The target is a bacterial plasmid maintenance system antidote protein of the XRE family.

Target sequence: MKSKSSTTTKRAKRLAPLHPGEMLREEFMVPLGLSANAVALAVRVPTTRITEILNGRRGITADTALRLARLFRMTPEYWMGLQIDYDLDVAMDQIEEDIDRDIHPLPIDEATGSLKAA

Starting antibody Fv, numbered sequentially along each chain: VH: QVQLKESGPGLVAPSQSLSITCTVSGFSLDLSYLHWVRQPPGKGLEWLGMMFNEANEYYNSALKSRLSISKDNSKSQVFLKMNSLQTDDTAMYYCASSQLGLGRAMDYWGQGTSVTVSS VL: DIVMTQSPSSLAMSVGQKVTMNCKSSQSFLSNRLGYNRPAWYQQKPGQSPKLLIYFKGRRYSGVPDRFIGSGSGTDFTLTISSVEAEDLADYFCQQADSDTWTFGGGTKVEIK

This is the structural model for those sequences.
């Protein structure tokens, strides 16, 4: 059995997970000159909800996604997608090696592409 | 409805300057990233530069000495100027815009204007 | 500057086949602070301007059919058309934007037999 270091190309270093608050700050608030208080007022939520999102202490819920989507003319799916990507990135940093080692994909039927019981 | 339309000279002699105007409608130019991209006949896309405002403009490093981009927000127009044209500057020239939140992608494109550099 | 290399330069497929094209960057997107760790992808039909297909983190742009799938990581990226249709006849370009630069790949021409 060959070690993984002797047979694989060097993997790219994984980027730190990008919190949705960083996208909110850098892609929307900074270019538009909006403060956390201005955003919170515009979407009718307490300022602490926005500041906690910006500081990475709070995720984006569906309620927040709907409000931000309306304000910034994006879809709710844009905002929820940022949260999904973040959650998966954080989890993958923690458990990817265990998953790769311990979980074996079910085989597929080559003719149909359907899963088969092992 | 968002529209971008390029207007340029069509034919330019070698060593002369190119000026192209992009006229936009359906969105605020003040709050938009505007790019210039060119495409030689039968070839790929080449990014030329981007402007948001006078403090935020960037240029293709290989072409930087020959390019300038400017905006007139009151006329909803963006301008590309390129100096010292040669025959290999023959291309379709596009303006394109980036909506905030698209991660530096270009979601609206003009129809393009053809520029031929020939004696 | 980051060089983006696309392959193949052209391919021809029958309707219903899976199309796979590759885009390779000369450098990893390691410092992409805003999660631009995958390129954007554009479709250019003959005689038309480019249209955005795939953007930030492999997401499909509004109105893009779900048969268009962006994937990959590190330096190797793929655009897949899961079941190609006649209207997919086009050139396809990848594009990176890291730091202060935007760079396109050389393109892949997709023809329908």
């Amino acid at each position: 059995m060959k070690s993984k270091s002797s047979t694989t190309t060097k993997r790219a270093k994984r980027l730190a997970p990008l919190h949705p608050g960083e996208m909110l700050r850098e892609e929307f608030m900074v270019p538009l000159g909006l403060s956390a208080n201005a955003v919170a007022l515009a979407v009718r939520v307490p300022t602490t909800r926005i500041t906690e999102i910006l500081n990475g202490r709070r995720g984006i819920t569906a309620d927040t996604a709907l409000r931000l989507a309306r304000l910034f003319r994006m879809t709710p799916e844009y905002w929820m997608g940022l949260q999904i990507d973040y959650d998966l990135d954080v989890a993958m940093d923690q458990i990817e090696e265990d998953i790769d080692r311990d979980i074996h994909p079910l085989p597929i039927d080559e003719a149909t592409g359907s899963l088969k019981a092992a | 409805q968002v529209q971008l339309k390029e207007s340029g000279p069509g034919l330019v002699a070698p060593s002369q300057s190119l000026s192209i105007t992009c006229t936009v409608s359906g969105f605020s130019l003040d709050l938009s990233y505007l790019h210039w991209v060119r495409q030689p006949p039968g070839k790929g896309l080449e990014w030329l530069g981007m402007m948001f405002n006078e403090a935020n403009e960037y240029y293709n490093s290989a072409l930087k000495s020959r390019l300038s981009i400017s905006k007139d927000n009151s006329k909803s127009q963006v301008f590309l100027k390129m100096n010292s044209l040669q025959t290999d500057d023959t291309a379709m020239y596009y303006c394109a815009s980036s909506q905030l939140g698209l991660g530096r992608a270009m979601d609206y494109w003009g129809q393009g204007t053809s520029v031929t550099v020939s004696s | 500057d980051i060089v983006m290399t696309q392959s193949p330069s052209s391919l021809a497929m029958s309707v219903g086949q899976k199309v796979t094209m590759n885009c390779k960057s000369s450098q990893s997107f390691l410092s992409n602070r805003l999660g631009y760790n995958r390129p954007a992808w554009y479709q250019q039909k003959p005689g038309q301007s480019p249209k955005l297909l795939i953007y930030f983190k492999g997401r499909r742009y509004s109105g893009v059919p779900d048969r268009f799938i962006g994937s990959g990581s590190g330096t190797d990226f793929t655009l897949t058309i899961s079941s190609v249709e006649a209207e997919d006849l086009a050139d396809y370009f990848c594009q990176q934007a890291d730091s202060d630069t935007w760079t396109f790949g050389g393109g892949t021409k997709v023809e329908i037999k």

All structures and outcomes here are computed predictions, not measurements.

## Mutant 1

Heavy-chain G101H decreased predicted affinity. The backbone of this CDR-H3 glycine had hydrogen-bonded to target E27 and Y78, whereas the mutant had no reliable docked structure. A side chain may have crowded that close approach.

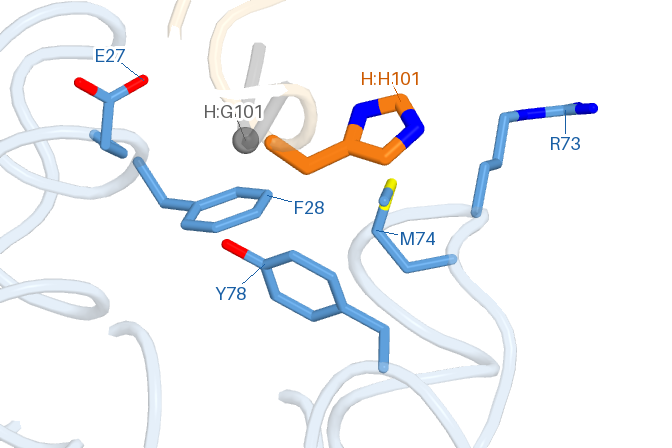
Heavy-chain G101H overlaid on the earlier pose near target E27, F28 and Y78, with the old residue gray, the new orange and the target blue. The close-ups each come from a single predicted structure, whose polar contacts are dashed; a bond that most other predictions lack is treated as absent in the text.

## Mutant 2

With heavy-chain F52V/G101D and light-chain L34P/Y36D, predicted affinity fell. Originally, F52 grazed target P31, G101 made its backbone bonds, L34 lay against target E26 and E27, and Y36 hydrogen-bonded to E27. The mutant could not be placed confidently. Aspartates near these glutamates might have been repelled, but no substitution was isolated.

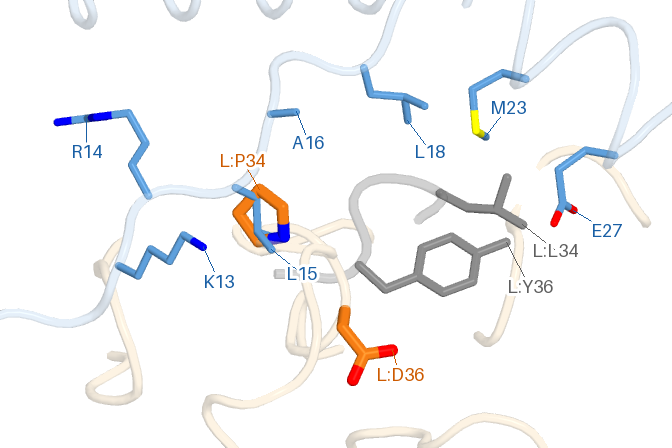
Light-chain L34P/Y36D overlaid on the earlier pose near target L15, L18 and E27.

## Mutant 3

Light-chain G35W left predicted affinity about the same. The CDR-L1 glycine had brushed target L18, and tryptophan found no lasting partner, while light-chain R33 stopped packing against target E26. The extra bulk apparently offered nothing, and the starting design was kept.

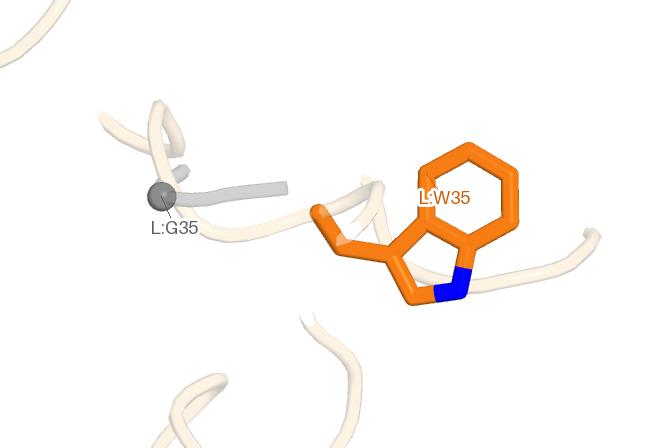
Light-chain G35W, with the old binder overlaid on the new pose and no target residue close enough to draw.

## Mutant 4

Heavy-chain L31F/G101D/G103Y with light-chain F56K lowered predicted affinity. L31 had rested on target L32, G103 had skimmed target E27, and F56 had covered target M23 and L82. No dependable complex emerged. Replacing two CDR-H3 glycines and putting a charge on a hydrophobic patch were both plausible causes.

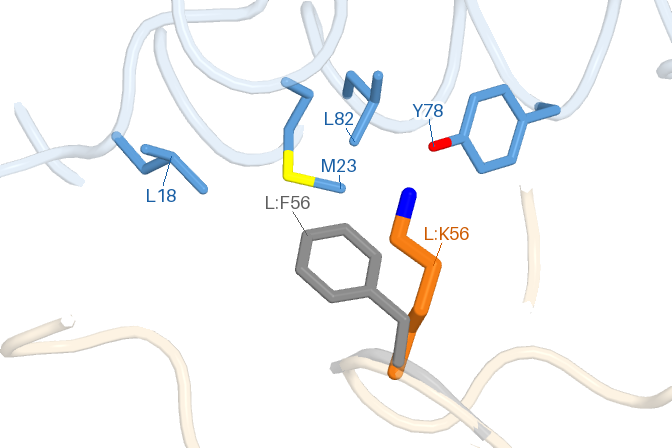
Light-chain F56K overlaid on the earlier pose near target M23, Y78 and L82.

## Mutant 5

Predicted affinity decreased with heavy-chain L100E. This CDR-H3 leucine had nestled against target F28, P31 and L32, and the glutamate version had no convincing pose. Burying a carboxylate among nonpolar groups costs hydration, which probably explained the loss.

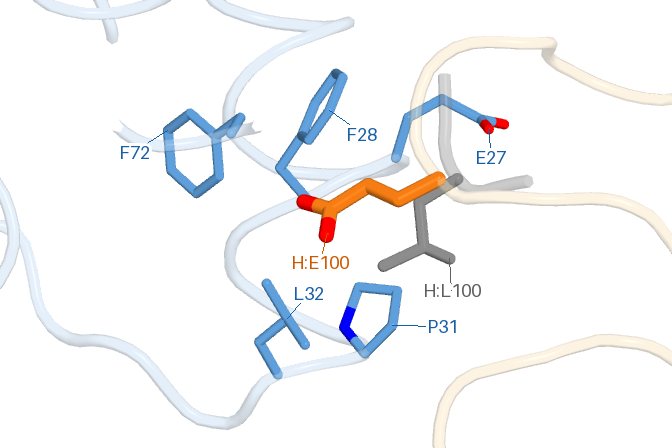
Heavy-chain L100E overlaid on the earlier pose near target F28, P31 and L32.

## Mutant 6

Light-chain Y36S made little difference to predicted affinity and was not kept. Tyrosine's hydrogen bond to target E27 disappeared, and the shorter serine made no steady contact. The binder shifted, and light-chain R33 lost its packing on target E26. That hydrogen bond therefore seemed dispensable here.

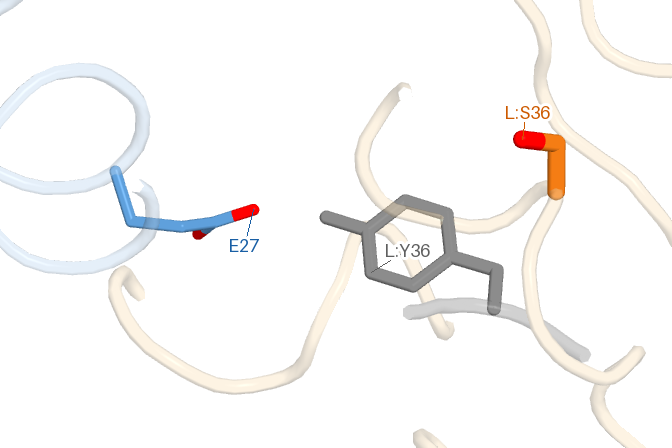
Light-chain Y36S beside target E27.

## Mutant 7

Combining heavy-chain L100H/L102I with light-chain K57H/R59F reduced predicted affinity. L100 had occupied its hydrophobic patch, with L102 grazing target E27 and M74. In CDR-L2, K57 had formed a salt bridge with target D89, and R59 had hydrogen-bonded to the backbone of target Y78 and G81. The mutant's placement was uncertain, and lost polar contacts could not be separated from disturbed packing as causes.

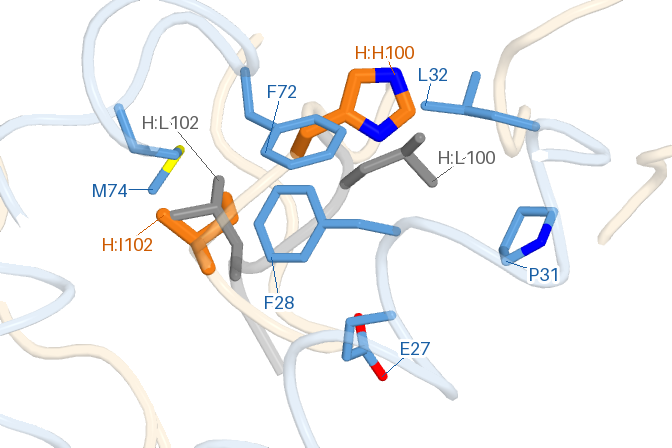
Heavy-chain L100H/L102I overlaid on the earlier pose near target F28, L32 and M74.

## Mutant 8

Heavy-chain A55E with light-chain N37E increased predicted affinity, giving a new best design so far. Position 55 made no steady contact before or after. E37 packed against target L15, which asparagine had only brushed, perhaps through its longer carbon stem.

As the binder moved, the backbone of heavy-chain G103 gained a hydrogen bond to target E27. The light chain lost the Y36 bond to E27, along with R33 and K57 packing on target E26 and D85. Neither substitution could be credited alone.

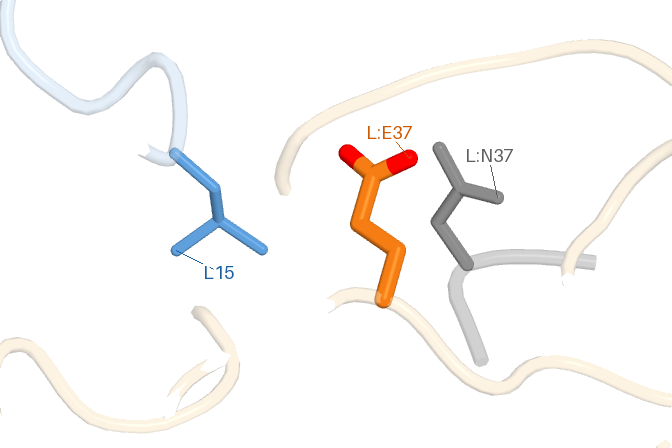
Light-chain N37E beside target L15.

## Mutant 9

Adding heavy-chain S28P and light-chain L34S/G35K/W102I raised predicted affinity, and all were carried forward. Positions 28 and 102 had no persistent target contact in either form. S34 gave up leucine's packing on target E26, but K35 formed a salt bridge with E26 and lay against target E22. Lysine plausibly suited this acidic helix better than tryptophan had.

In the shifted pose, heavy-chain F52 reached target L32 and heavy-chain R104 paired with target E27. Heavy-chain L100 left target P31, and light-chain R33 lost a salt bridge with E22, so the gain had no single clear source.

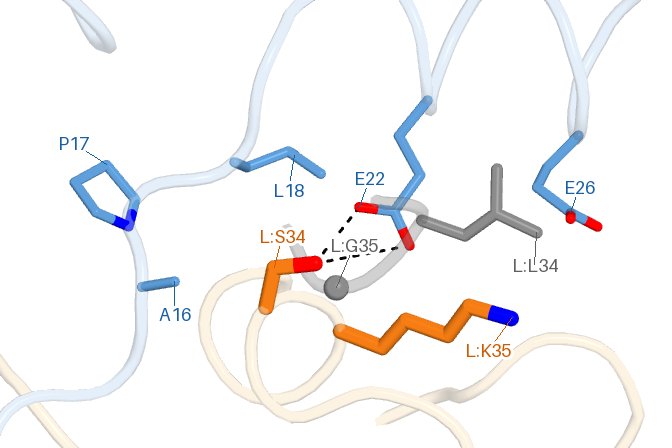
Light-chain L34S/G35K near target L18, E22 and E26, with the old binder overlaid on the new pose.

## Mutant 10

Predicted affinity was essentially unchanged by heavy-chain R104K. Lysine preserved arginine's salt bridge with target E27, suggesting that either positive group served in this pose. Arginine stayed.

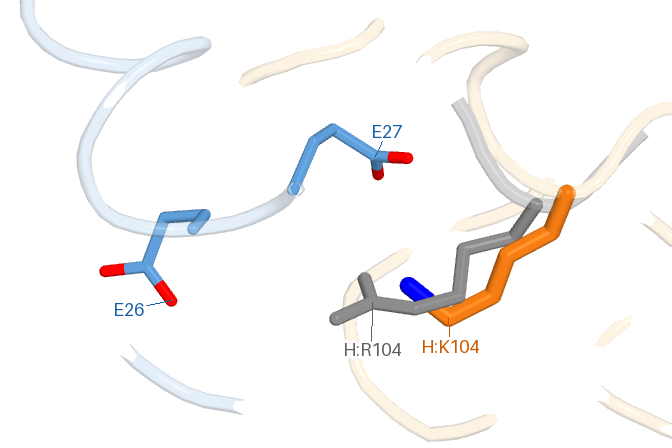
Heavy-chain R104K near target E26 and E27.

## Mutant 11

Light-chain R59L decreased predicted affinity. Arginine had hydrogen-bonded to the backbone of target G81 and formed a salt bridge with target D85. Leucine, capable of neither, merely grazed D85. Heavy-chain L100 regained target P31, but that apparently did not compensate.

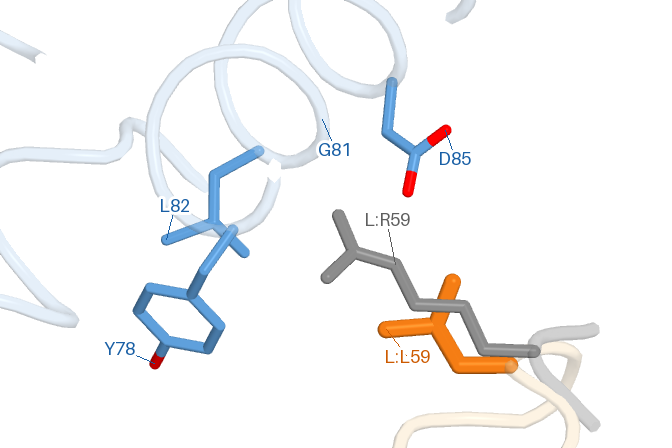
Light-chain R59L near target G81, L82 and D85.

## Mutant 12

With heavy-chain F52L, predicted affinity increased, making this the best design so far. The CDR-H2 phenylalanine had touched target P31 and L32, while leucine kept only P31. The binder resettled, bringing heavy-chain P28 and L31 against target R73, and heavy-chain L31 against target L32.

The smaller side chain may have allowed this CDR-H1 packing. It came at the cost of the heavy-chain G103 bond to target E27 and the packing of light-chain K35 and R38 on target E22 and L18, respectively.

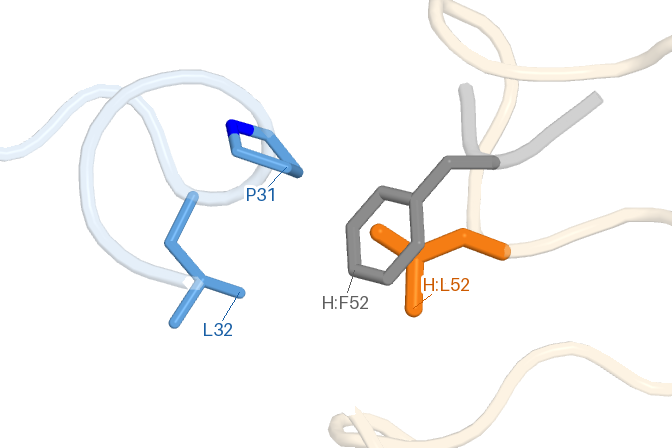
Heavy-chain F52L beside target P31 and L32.

## Mutant 13

Heavy-chain L31W/N56F with light-chain F29I/Y36V sharply decreased predicted affinity. W31 retained leucine's partners, target L32 and R73. F56 packed on target V30 and P31 but could not make asparagine's hydrogen bond to the P31 backbone. I29 lost a faint contact with target L15, and V36 met target E26 where tyrosine had grazed E27.

The pose moved, restoring the heavy-chain G103 bond to E27 and bringing light-chain S34 against E26. However, heavy-chain P28 left R73, heavy-chain N53 lost its own bond to P31, and heavy-chain R104 lost its salt bridge. The added packing seemingly could not replace these interactions.

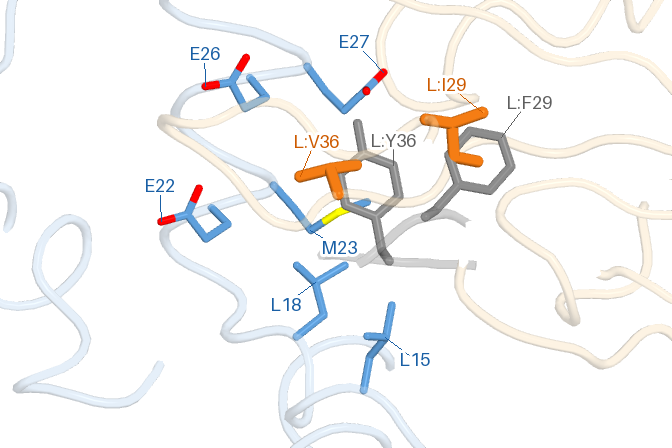
Light-chain F29I/Y36V near target L15, E26 and E27.

## Mutant 14

Light-chain K57E scarcely altered predicted affinity and was not retained. Although this lysine had paired with target D89 in the starting design, neither it nor glutamate now made steady contact, which likely made the charge reversal harmless.

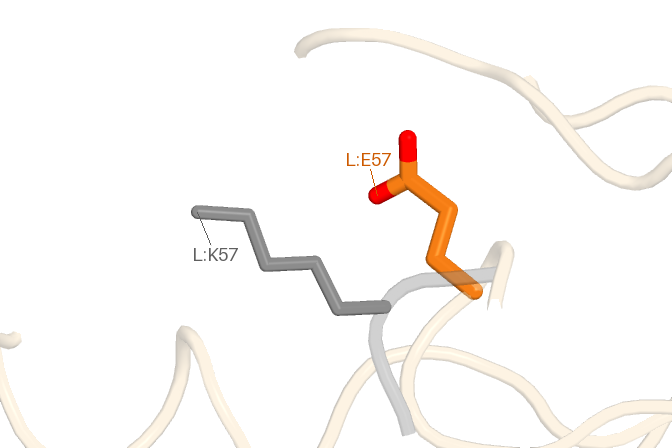
Light-chain K57E, with the old binder overlaid on the new pose and no target residue within drawing range.

## Mutant 15

Heavy-chain L100E, tried on the best design so far, caused a large decrease in predicted affinity. Leucine had still been packed against target F28 and L32, and glutamate again yielded no trustworthy pose. The patch appeared to need a nonpolar partner despite the intervening shifts.

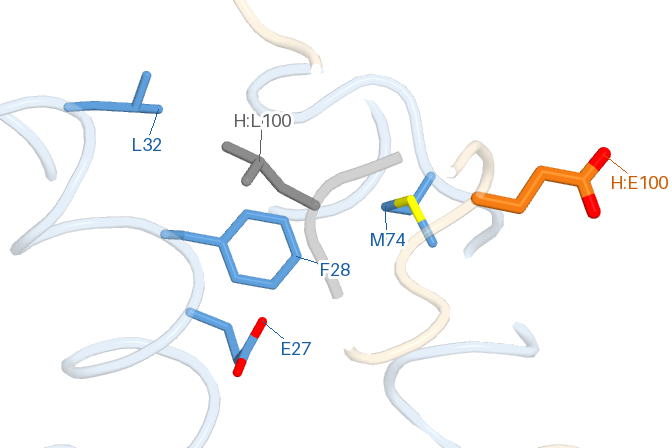
Heavy-chain L100E overlaid on the earlier pose near target E27, F28 and L32.

## Mutant 16

After heavy-chain G101N/R104F, predicted affinity dropped steeply. G101 had hydrogen-bonded through its backbone to target Y78, and R104 had paired with target E27. The mutant could not be docked reliably. Either substitution might have been responsible, though every mutant replacing G101 had fared worse.

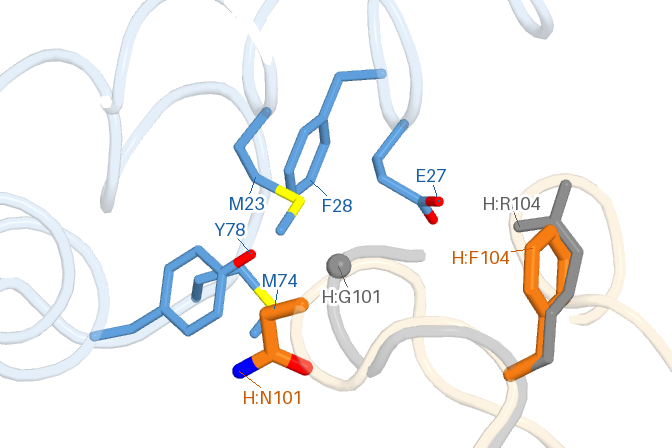
Heavy-chain G101N/R104F overlaid on the earlier pose near target E27, M74 and Y78.

## Mutant 17

Heavy-chain R104K, now in the F52L background, increased predicted affinity and was kept. Lysine only brushed target E27, giving up arginine's salt bridge, but the binder shifted and the heavy-chain G103 backbone bonded to E27 again. That exchange may have helped, although the same bond had not rescued mutant 13. A substitution that had been neutral earlier thus depended on its surroundings.

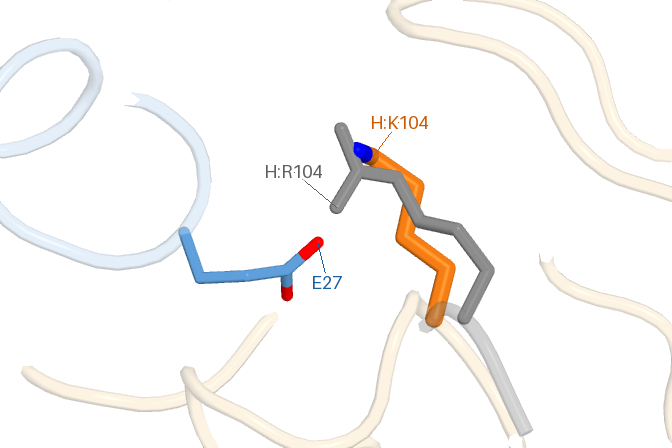
Heavy-chain R104K beside target E27.

## What the predictions favored

Mutant 17 was the best overall, carrying heavy-chain S28P/F52L/A55E/R104K and light-chain L34S/G35K/N37E/W102I. Its predicted affinity was far above that of the starting design, though the modelled interface was only moderately certain.

Final sequence: VH: QVQLKESGPGLVAPSQSLSITCTVSGFPLDLSYLHWVRQPPGKGLEWLGMMLNEENEYYNSALKSRLSISKDNSKSQVFLKMNSLQTDDTAMYYCASSQLGLGKAMDYWGQGTSVTVSS VL: DIVMTQSPSSLAMSVGQKVTMNCKSSQSFLSNRSKYERPAWYQQKPGQSPKLLIYFKGRRYSGVPDRFIGSGSGTDFTLTISSVEAEDLADYFCQQADSDTITFGGGTKVEIK

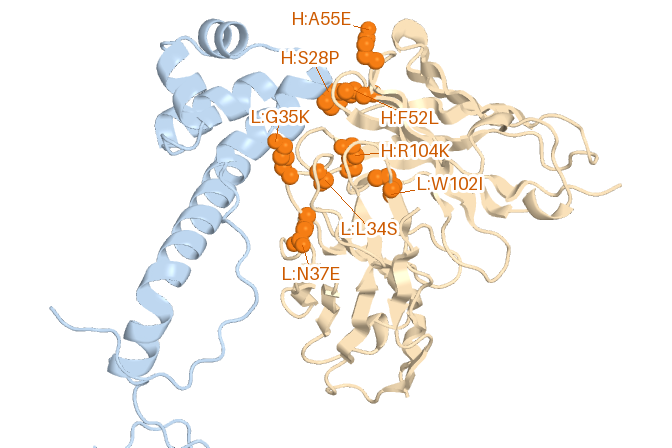
The final complex, with the target pale blue, the binder pale orange and side chains that differ from the start as orange spheres.

The predictions favored a CDR-H3 with hydrophobic L100 against target F28 and L32, and glycines at 101 and 103 whose backbones could reach target Y78 and E27. Nearby, they preferred leucine to phenylalanine at heavy-chain 52, against target P31. Heavy-chain P28 and L31 packed on target R73, while heavy-chain Q99 and N56 hydrogen-bonded to the backbones of R73 and P31, respectively, though none of these was tested alone.

On the light chain, the clearest preference was for R59, a long, positive hydrogen-bond donor facing target G81 and D85. The final model also placed light-chain F56 on target M23, light-chain L30 and E37 on target L15, and light-chain Y36 and R38 at target E27, although Y36 had earlier been replaceable.

The predictions argued against a negative charge at heavy-chain 100, a side chain at heavy-chain 101, and trading polar contacts with the target's backbone for hydrophobic bulk.